How does a binder grip a helical surface where greasy side chains lie right beside charged and polar ones? Covering the first kind releases water, while covering the second takes away water that must be replaced by new partners. That was the problem posed by bacterial lipopolysaccharide assembly protein B, and the binder was a nanobody. Every structure and outcome here reflects a computed view of the interface, and none was measured in a laboratory.

The target sequence was: MGDVRSHIERGVAYKINGQYDEALTELRQAVQLAPDNAEAHHQLGLVLGFVGEFEQSLAELERAVQIDGRNVVIRNDLALTYAMLGMYEEARAQFEEVLRQDPTNEVALKQIQFLQF

The starting nanobody was: QVQLQESGGGLVQPGGSLRLSCAASGFDIRGFPMSWVRQAPGEGREWVSSIQGLNPQTFYAKSVKGRFTIARDNVKNTLYLLMDSLKSDDTAVYYCAKGSPDFPWGNLSWGQGTQVTVSS

Predicted starting complex, target first:
């Protein structure tokens, strides 16, 4: 047992150290303990991206945005994941929403230029 | 400044082999996750393979597993993609990408890539 924040913190530390199996273990536990915690879903989605599980990564990032739709960092990460998968319309929509919320967001401004066809 | 320069592409027949290179400057390749992505004509980018920085593990898309090998040369600060048993579906421009400890795709924009064409 452990609280959700401890699992997230350990998971992030493992992610930063490149220990992705350990990160996944911690972050899956965090999601199980608190299914409505946006940051748990966010971090799990990021680690899944590091290990090449992109459909699962996308699902977790989508859930994180559903929980905390005004966190532009999470939304940018979702948009970048869409773009990497070739889902350009979905990526553009997310970057446009970031820019609606934060018109000077540097990540969204830079990345949306590569999606205009 | 971080720079990545892809090379080694070319025209090859089905069943052939190629080795792609990605020369990195401005950072130590050992410290960061690195990936190969590709883009076929008229399609979006597709992740191909990744190698992680500190505890290096390698990962491959299902479509290339068993045929492609990602590797790095820490002395030359260069990432490689060894491609065997090439198929027409492998035709694409191949790009390398530098990640960060926080996010696997540190940058989705940059250089020209290197063209791989597999034609019968």
């Amino acid at each position: 047992m452990g609280d959700v924040r401890s699992h997230i913190e350990r998971g992030v530390a493992y992610k930063i150290n490149g220990q992705y199996d350990e990160a996944l273990t911690e972050l899956r536990q965090a999601v199980q303990l608190a299914p409505d915690n946006a940051e748990a879903h966010h971090q799990l989605g990021l680690v899944l991206g590091f290990v090449g599980e992109f459909e699962q990564s996308l699902a977790e990032l989508e859930r994180a945005v559903q929980i905390d739709g005004r966190n532009v960092v999470i939304r940018n990460d979702l948009a970048l994941t869409y773009a990497m998968l070739g889902m350009y319309e979905e990526a553009r929509a997310q970057f446009e929403e970031v820019l609606r919320q934060d018109p000077t967001n540097e990540v969204a401004l830079k990345q949306i230029q590569f999606l205009q066809f | 400044q971080v720079q990545l320069q892809e090379s080694g592409g070319g025209l090859v027949q089905p069943g052939g082999s190629l080795r792609l290179s990605c020369a990195a400057s401005g950072f130590d390749i050992r410290g960061f996750p690195m990936s190969w992505v590709r883009q076929a004509p008229g399609e979006g980018r597709e992740w191909v393979s990744s190698i992680q920085g500190l505890n290096p593990q390698t990962f491959y898309a299902k479509s290339v597993k068993g045929r492609f090998t990602i590797a790095r040369d820490n002395v030359k600060n260069t990432l490689y993609l060894l491609m065997d048993s090439l198929k027409s579906d492998d035709t694409a421009v191949y790009y390398c990408a530098k990640g960060s400890p926080d996010f696997p795709w540190g940058n989705l924009s940059w250089g020209q890539g290197t063209q791989v064409t597999v034609s019968s």

Residues were numbered straight along each chain, without an antibody scheme. At the outset, the nanobody's CDR3 loop covered the target's Leu46, Phe50, Leu80 and Met84, CDR2 met Tyr20 and Val51, and CDR1 and the framework added further contacts. Each step began from the best design so far, the parent sequence.

The first step put isoleucine in place of Leu108, a CDR3 residue resting on the target's Leu80. Predicted binding was improved, and this became the parent sequence. The isoleucine had no lasting contact with the target, so the contacts left the gain unexplained.

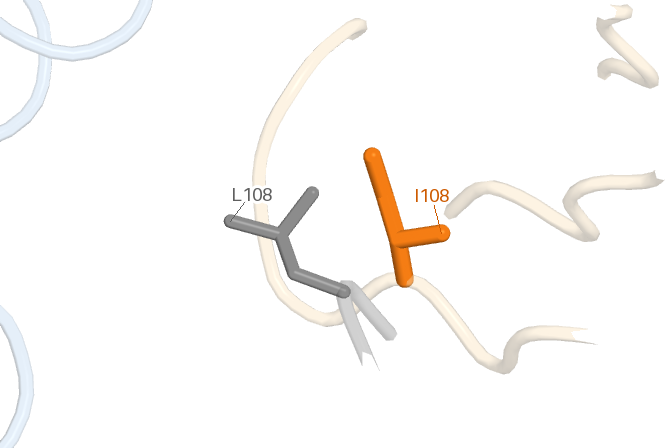
Isoleucine in place of Leu108, with the old binder laid onto the new pose, the old side chain gray, the new one orange and target residues blue, though none is near enough to appear here. In every panel, a dashed line is a polar contact in that particular model; the text goes by what most predictions agree on, which may be fewer bonds.

Next came glutamate in place of Phe103 and glycine in place of Pro104, both in CDR3. The phenylalanine had lain against the target's Leu46, Asp77 and Leu80, the proline against Gly49 and Phe50. Predicted binding was sharply reduced, and the pair was dropped. The variant could not be placed reliably; a charge on a mostly greasy patch and a looser loop were both plausible causes.

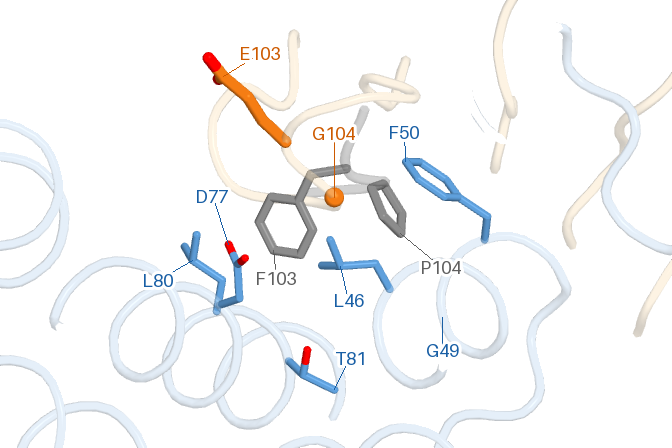
Glutamate and glycine in place of Phe103 and Pro104, with target Leu46, Phe50, Asp77 and Leu80.

The third step tried leucine in place of Gln52 in CDR2 and aspartate in place of Ser100 in CDR3. The glutamine had touched the target's Phe50 and hydrogen-bonded to its backbone, while the serine only grazed it. The pair was expected to hurt badly and was set aside. Leucine leaned on the target's Tyr20 without that hydrogen bond, and aspartate still grazed Phe50. Either the lost bond or a charge beside the ring may have been costly.

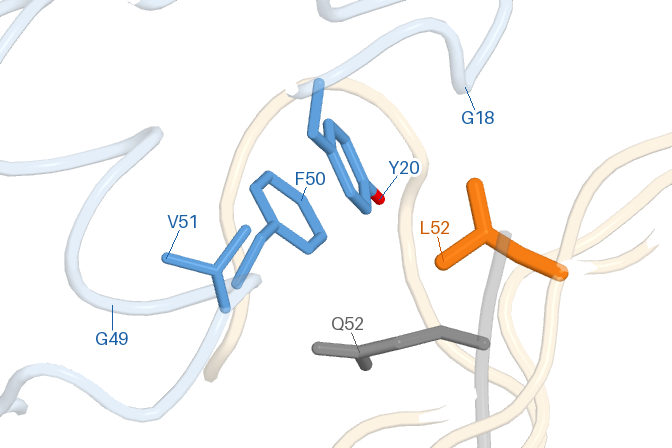
Leucine in place of Gln52, with target Gly18, Tyr20 and Phe50.

Then came alanine in place of Gln52, with aspartate in place of Pro101 in CDR3. The old residues had met the target's Phe50 and Ile16, respectively. Predicted binding was greatly improved, and both substitutions entered the parent sequence. In a shifted pose, alanine sat against the target's Gly18 and Tyr20, and aspartate stayed on Ile16. The binder's Asn55 and Gln57 now hydrogen-bonded to the target backbone at Asn17 and Tyr20. A smaller residue may have let CDR2 settle closer, although neither substitution was tested alone.

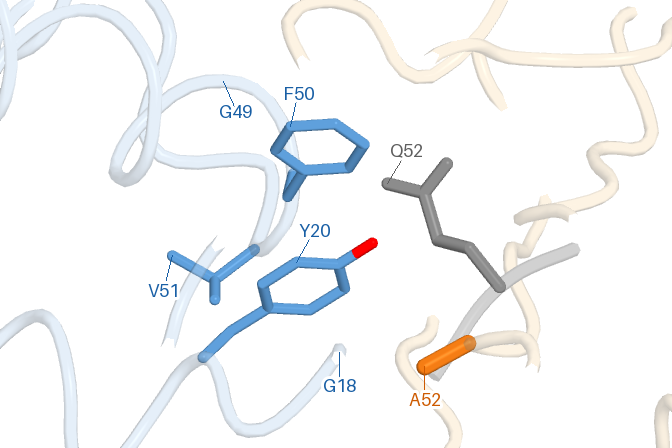
Alanine in place of Gln52, with target Gly18, Tyr20 and Phe50.

The fifth step combined histidine in place of Gln57 with leucine in place of Phe103. Glutamine had hydrogen-bonded to the target's Tyr20 backbone and Glu22; phenylalanine had spanned Leu46, Asp77, Leu80 and Met84. A large reduction in predicted binding left the parent sequence standing. Histidine found no steady partner and leucine reached only the target's Leu80, suggesting losses in both polar anchoring and hydrophobic cover.

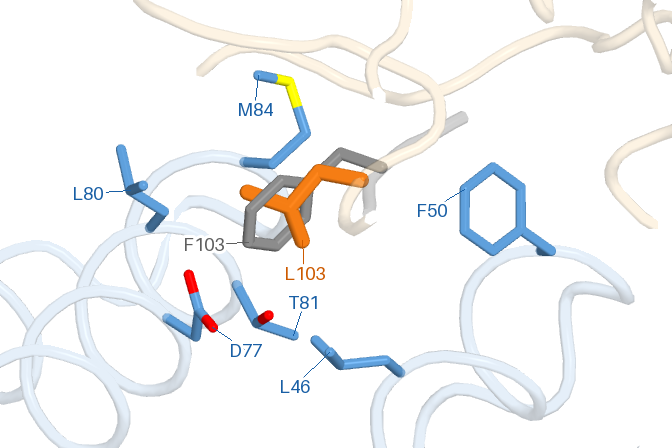
Leucine in place of Phe103, with target Leu46, Asp77, Leu80 and Met84.

Glycine in place of Pro104 was then paired with leucine in place of Ile108. Proline had covered the target's Gly49, Phe50 and Met84, and isoleucine by now lay along Lys110, Gln111 and Phe114. This was expected to hurt severely and was not kept. No dependable pose emerged. Since the same had happened with the earlier glycine at 104, losing proline's rigidity was the likelier cause.

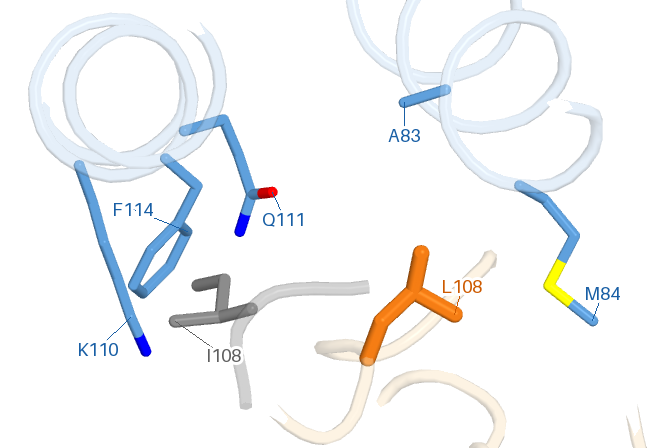
Leucine in place of Ile108, with target Lys110, Gln111 and Phe114.

In CDR2, the seventh step put glycine in place of Leu54, which had brushed the target's Asn17, and arginine in place of Gln57, the partner of Tyr20 and Glu22. Predicted binding was much reduced, so neither stayed. Arginine formed a salt bridge with the target's Asp21, but the pose moved and the binder's Ala52 and Asn55 lost contacts along the target's Asn17 to Gln19. The new charge pair apparently could not repay that disruption.

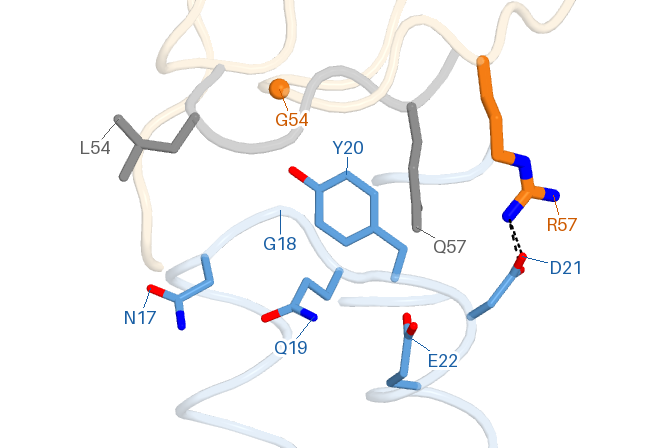
Glycine and arginine in place of Leu54 and Gln57, with target Asn17 through Glu22.

Glutamate in place of Phe103 returned, now with aspartate in place of Asn107 in CDR3. The ring had covered the patch around the target's Leu80, and asparagine had touched Ala83. The combination was expected to hurt greatly and was discarded. In the shifted pose, glutamate sat near the target's Asp77, and the new aspartate held nothing steadily. Repulsion between acids probably compounded the lost packing.

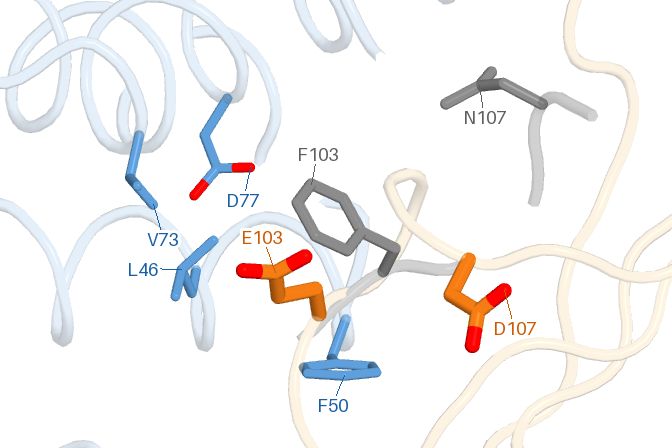
Glutamate and aspartate in place of Phe103 and Asn107, with the old binder laid onto the new pose, near target Leu46, Phe50 and Asp77.

The ninth step was a single substitution, arginine in place of Gly53, a CDR2 residue without a regular target contact. Predicted binding was strongly reduced, and the parent sequence held. Arginine hydrogen-bonded to the target's Ile16 backbone and lay against Asn17. However, the binder's Asn55 lost its Asn17 backbone bond and its Gln19 contact, and Asn107 left the target's Ala83. Here arginine seemed to displace more than it supplied.

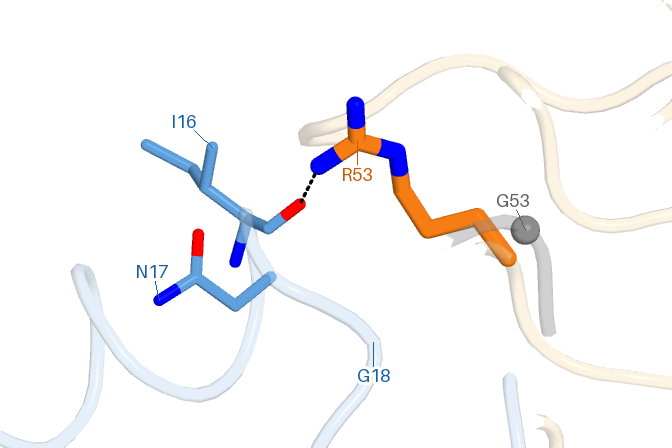
Arginine in place of Gly53, with target Ile16, Asn17 and Gly18.

Glycines in place of Leu54 and Asn55 followed. Leucine had skimmed the target's Asn17, while asparagine had hydrogen-bonded to it and rested on Gln19. With predicted binding steeply reduced, these were dropped too. Neither glycine kept hold of the target, the pose shifted, and the binder's Gln57 lost its bond to the target's Tyr20. A run of glycines probably left CDR2 too floppy.

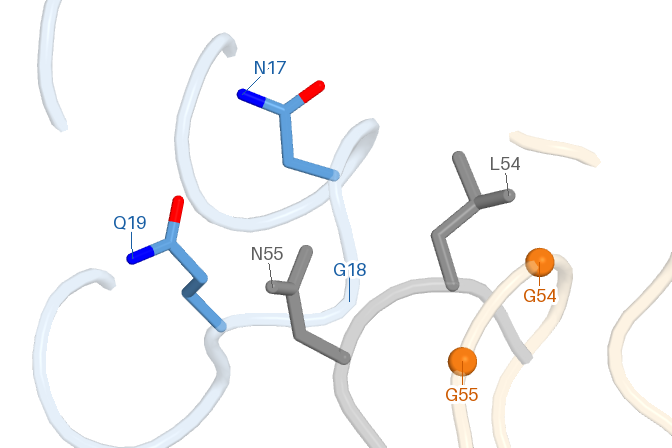
Glycines in place of Leu54 and Asn55, with target Asn17, Gly18 and Gln19.

The eleventh step put valine in place of Phe59 in CDR2 and leucine in place of Trp105 in CDR3. The first ring had contacted the target's Tyr20 and Val51, the second Phe54 and Met84. The pair was expected to hurt heavily and went no further. The binder's position became uncertain, perhaps because smaller side chains could not fill the space the rings had occupied.

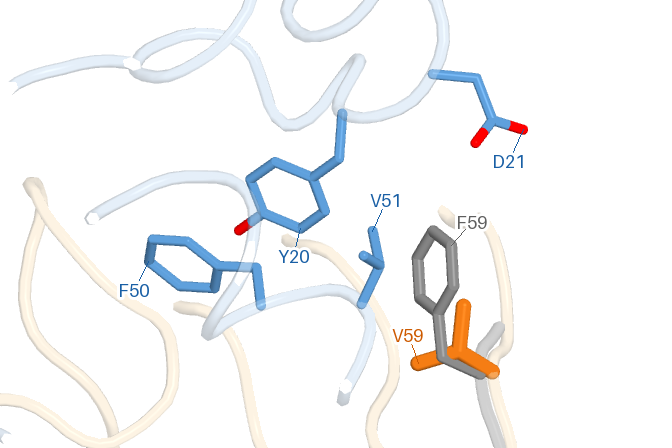
Valine in place of Phe59, with the variant laid onto the earlier pose, near target Tyr20 and Val51.

Methionine in place of Trp105 came next, altering only the residue on the target's Phe54 and Met84. Predicted binding was reduced, and tryptophan stayed. Methionine still met the target's Met84 but missed Phe54, suggesting that a flexible chain was only a partial replacement for a broad ring.

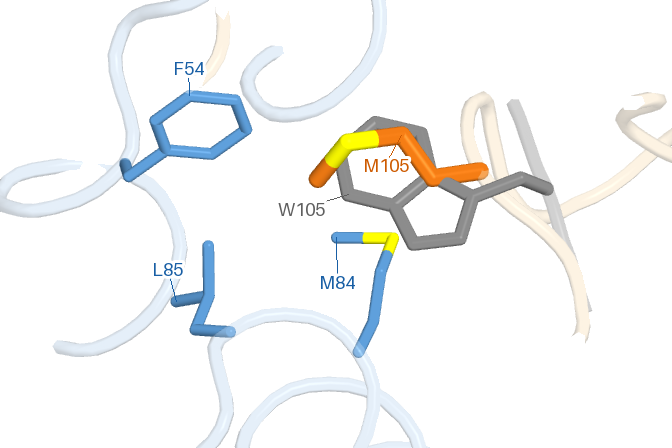
Methionine in place of Trp105, with target Phe54, Met84 and Leu85.

The thirteenth step tried leucine in place of Asn55, which had bonded to the target's Asn17 and touched Gln19. It was expected to hurt and was not retained. Leucine preserved the Gln19 contact, but its side chain could not hydrogen-bond, which likely accounted for the loss.

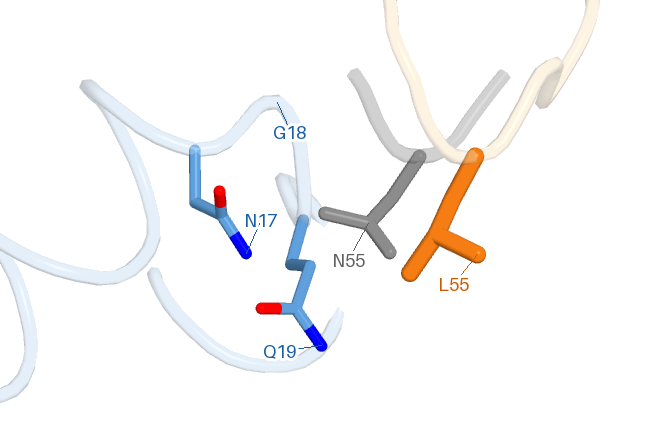
Leucine in place of Asn55, with target Asn17, Gly18 and Gln19.

Serine in place of Leu54 then accompanied phenylalanine in place of Ser100. The old residues had made only glancing contact with the target's Asn17 and Phe50, respectively. Predicted binding was greatly reduced, and the parent sequence remained. The nanobody took a different pose, with serine at the target's Tyr20 and Phe50 backbone and phenylalanine on Phe50, Leu80 and Thr81. The bulky ring may have forced a poorer overall fit, though its effect was not isolated.

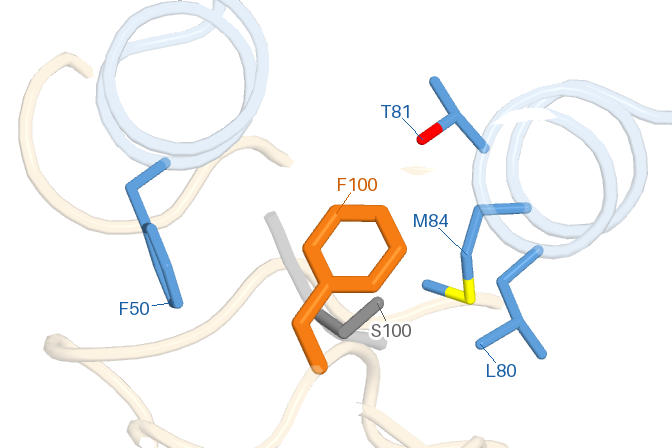
Phenylalanine in place of Ser100, with the old binder laid onto the new pose, near target Phe50, Leu80 and Thr81.

Tyrosine in place of Phe103 added a hydroxyl to the ring lying on the target's Leu46, Asp77, Leu80 and Met84. This was expected to hurt a great deal, so phenylalanine stayed. Tyrosine kept Leu46 and Asp77 but lost Leu80 and Met84. Finding room or a partner for the hydroxyl may have pulled the ring off that greasy surface.

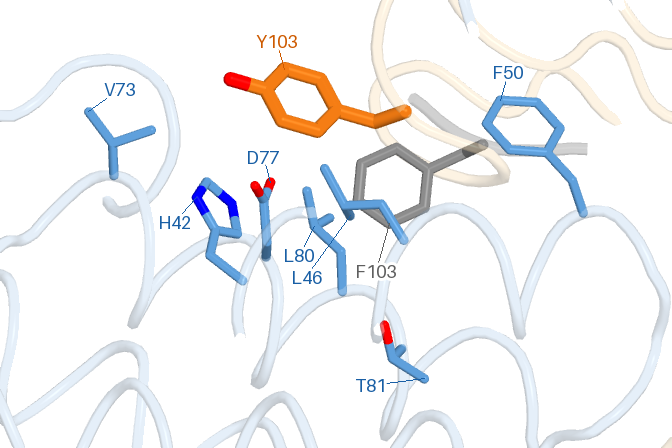
Tyrosine in place of Phe103, with target His42, Leu46, Asp77 and Leu80.

The sixteenth step combined arginine in place of Gly53 with leucine in place of Ile108. Glycine had lacked a steady partner, and isoleucine had touched the target's Lys110, Gln111 and Phe114. Predicted binding was improved, and both joined the parent sequence. Arginine again engaged the target's Ile16 and Asn17 at the expense of the binder's Asn55, while leucine rested on the target's Gln111 and Phe114.

Leucine was the only difference from the ninth step, so it made the difference once arginine was present, even though the first step had favored isoleucine. The binder's Asn107 stayed on the target's Ala83 this time, which may have helped, but the contacts did not fully explain the reversal.

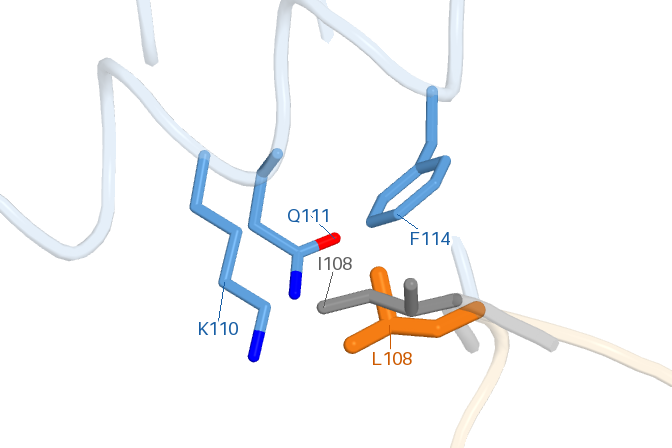
Leucine in place of Ile108, with target Lys110, Gln111 and Phe114.

Then came isoleucine in place of Pro33, the CDR1 residue against the target's Phe50. Predicted binding was sharply reduced, and proline was kept. Isoleucine still reached Phe50, but the pose shifted, drawing the framework onto the target's Met84 and Tyr88 while CDR2 lost contacts with Asn17, Gly18 and Gln19. The larger residue may have tilted the nanobody.

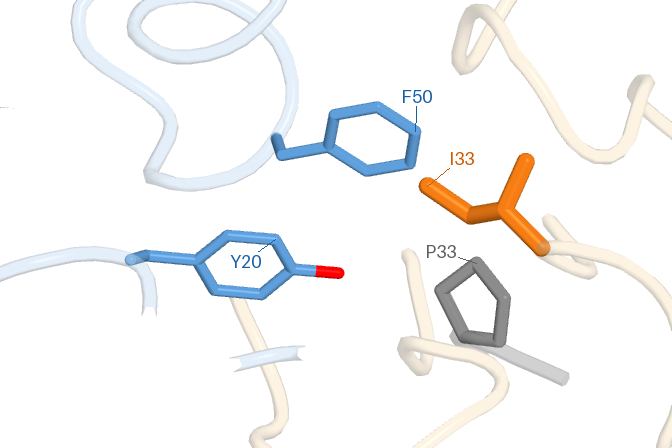
Isoleucine in place of Pro33, with target Tyr20 and Phe50.

The best design overall was therefore the one from the sixteenth step: QVQLQESGGGLVQPGGSLRLSCAASGFDIRGFPMSWVRQAPGEGREWVSSIARLNPQTFYAKSVKGRFTIARDNVKNTLYLLMDSLKSDDTAVYYCAKGSDDFPWGNLSWGQGTQVTVSS

It carried alanine in place of Gln52, arginine in place of Gly53 and aspartate in place of Pro101, with position 108 back at leucine. Its modelled interface was confident, and predicted binding was greatly improved over the start.

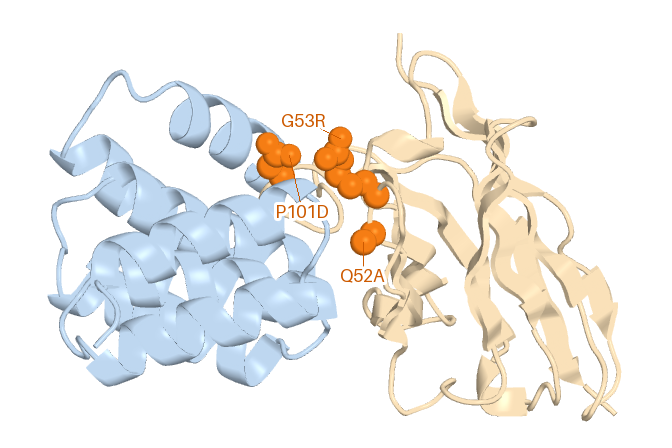
The whole final complex, with the target pale blue, the binder pale orange and side chains that differ from the start as orange spheres.

So what did this target want? The predictions favored a hydrophobic CDR3 core, with Phe103 on the target's Leu46 and Leu80, Pro104 on Gly49 and Phe50, and Trp105 across Phe54 and Met84. The binder's Pro33, Trp47 and Phe59 extended that cover. At the polar edge they favored a small Ala52, which arrived together with Asp101, and a hydrogen-bonding Gln57 facing the target's Tyr20 to Glu22. Arg53 was favored only alongside Leu108; without arginine, Asn55 bonded to the target's Asn17 and fared better than leucine.

The predictions argued against charge or a hydroxyl at binder position 103, smaller replacements for the aromatic rings, new glycines in the contacting loops, and extra bulk at 33 or 100, although much of that evidence came from paired substitutions. A new salt bridge or packing contact seldom paid when CDR2 lost its seat on the target's polar edge.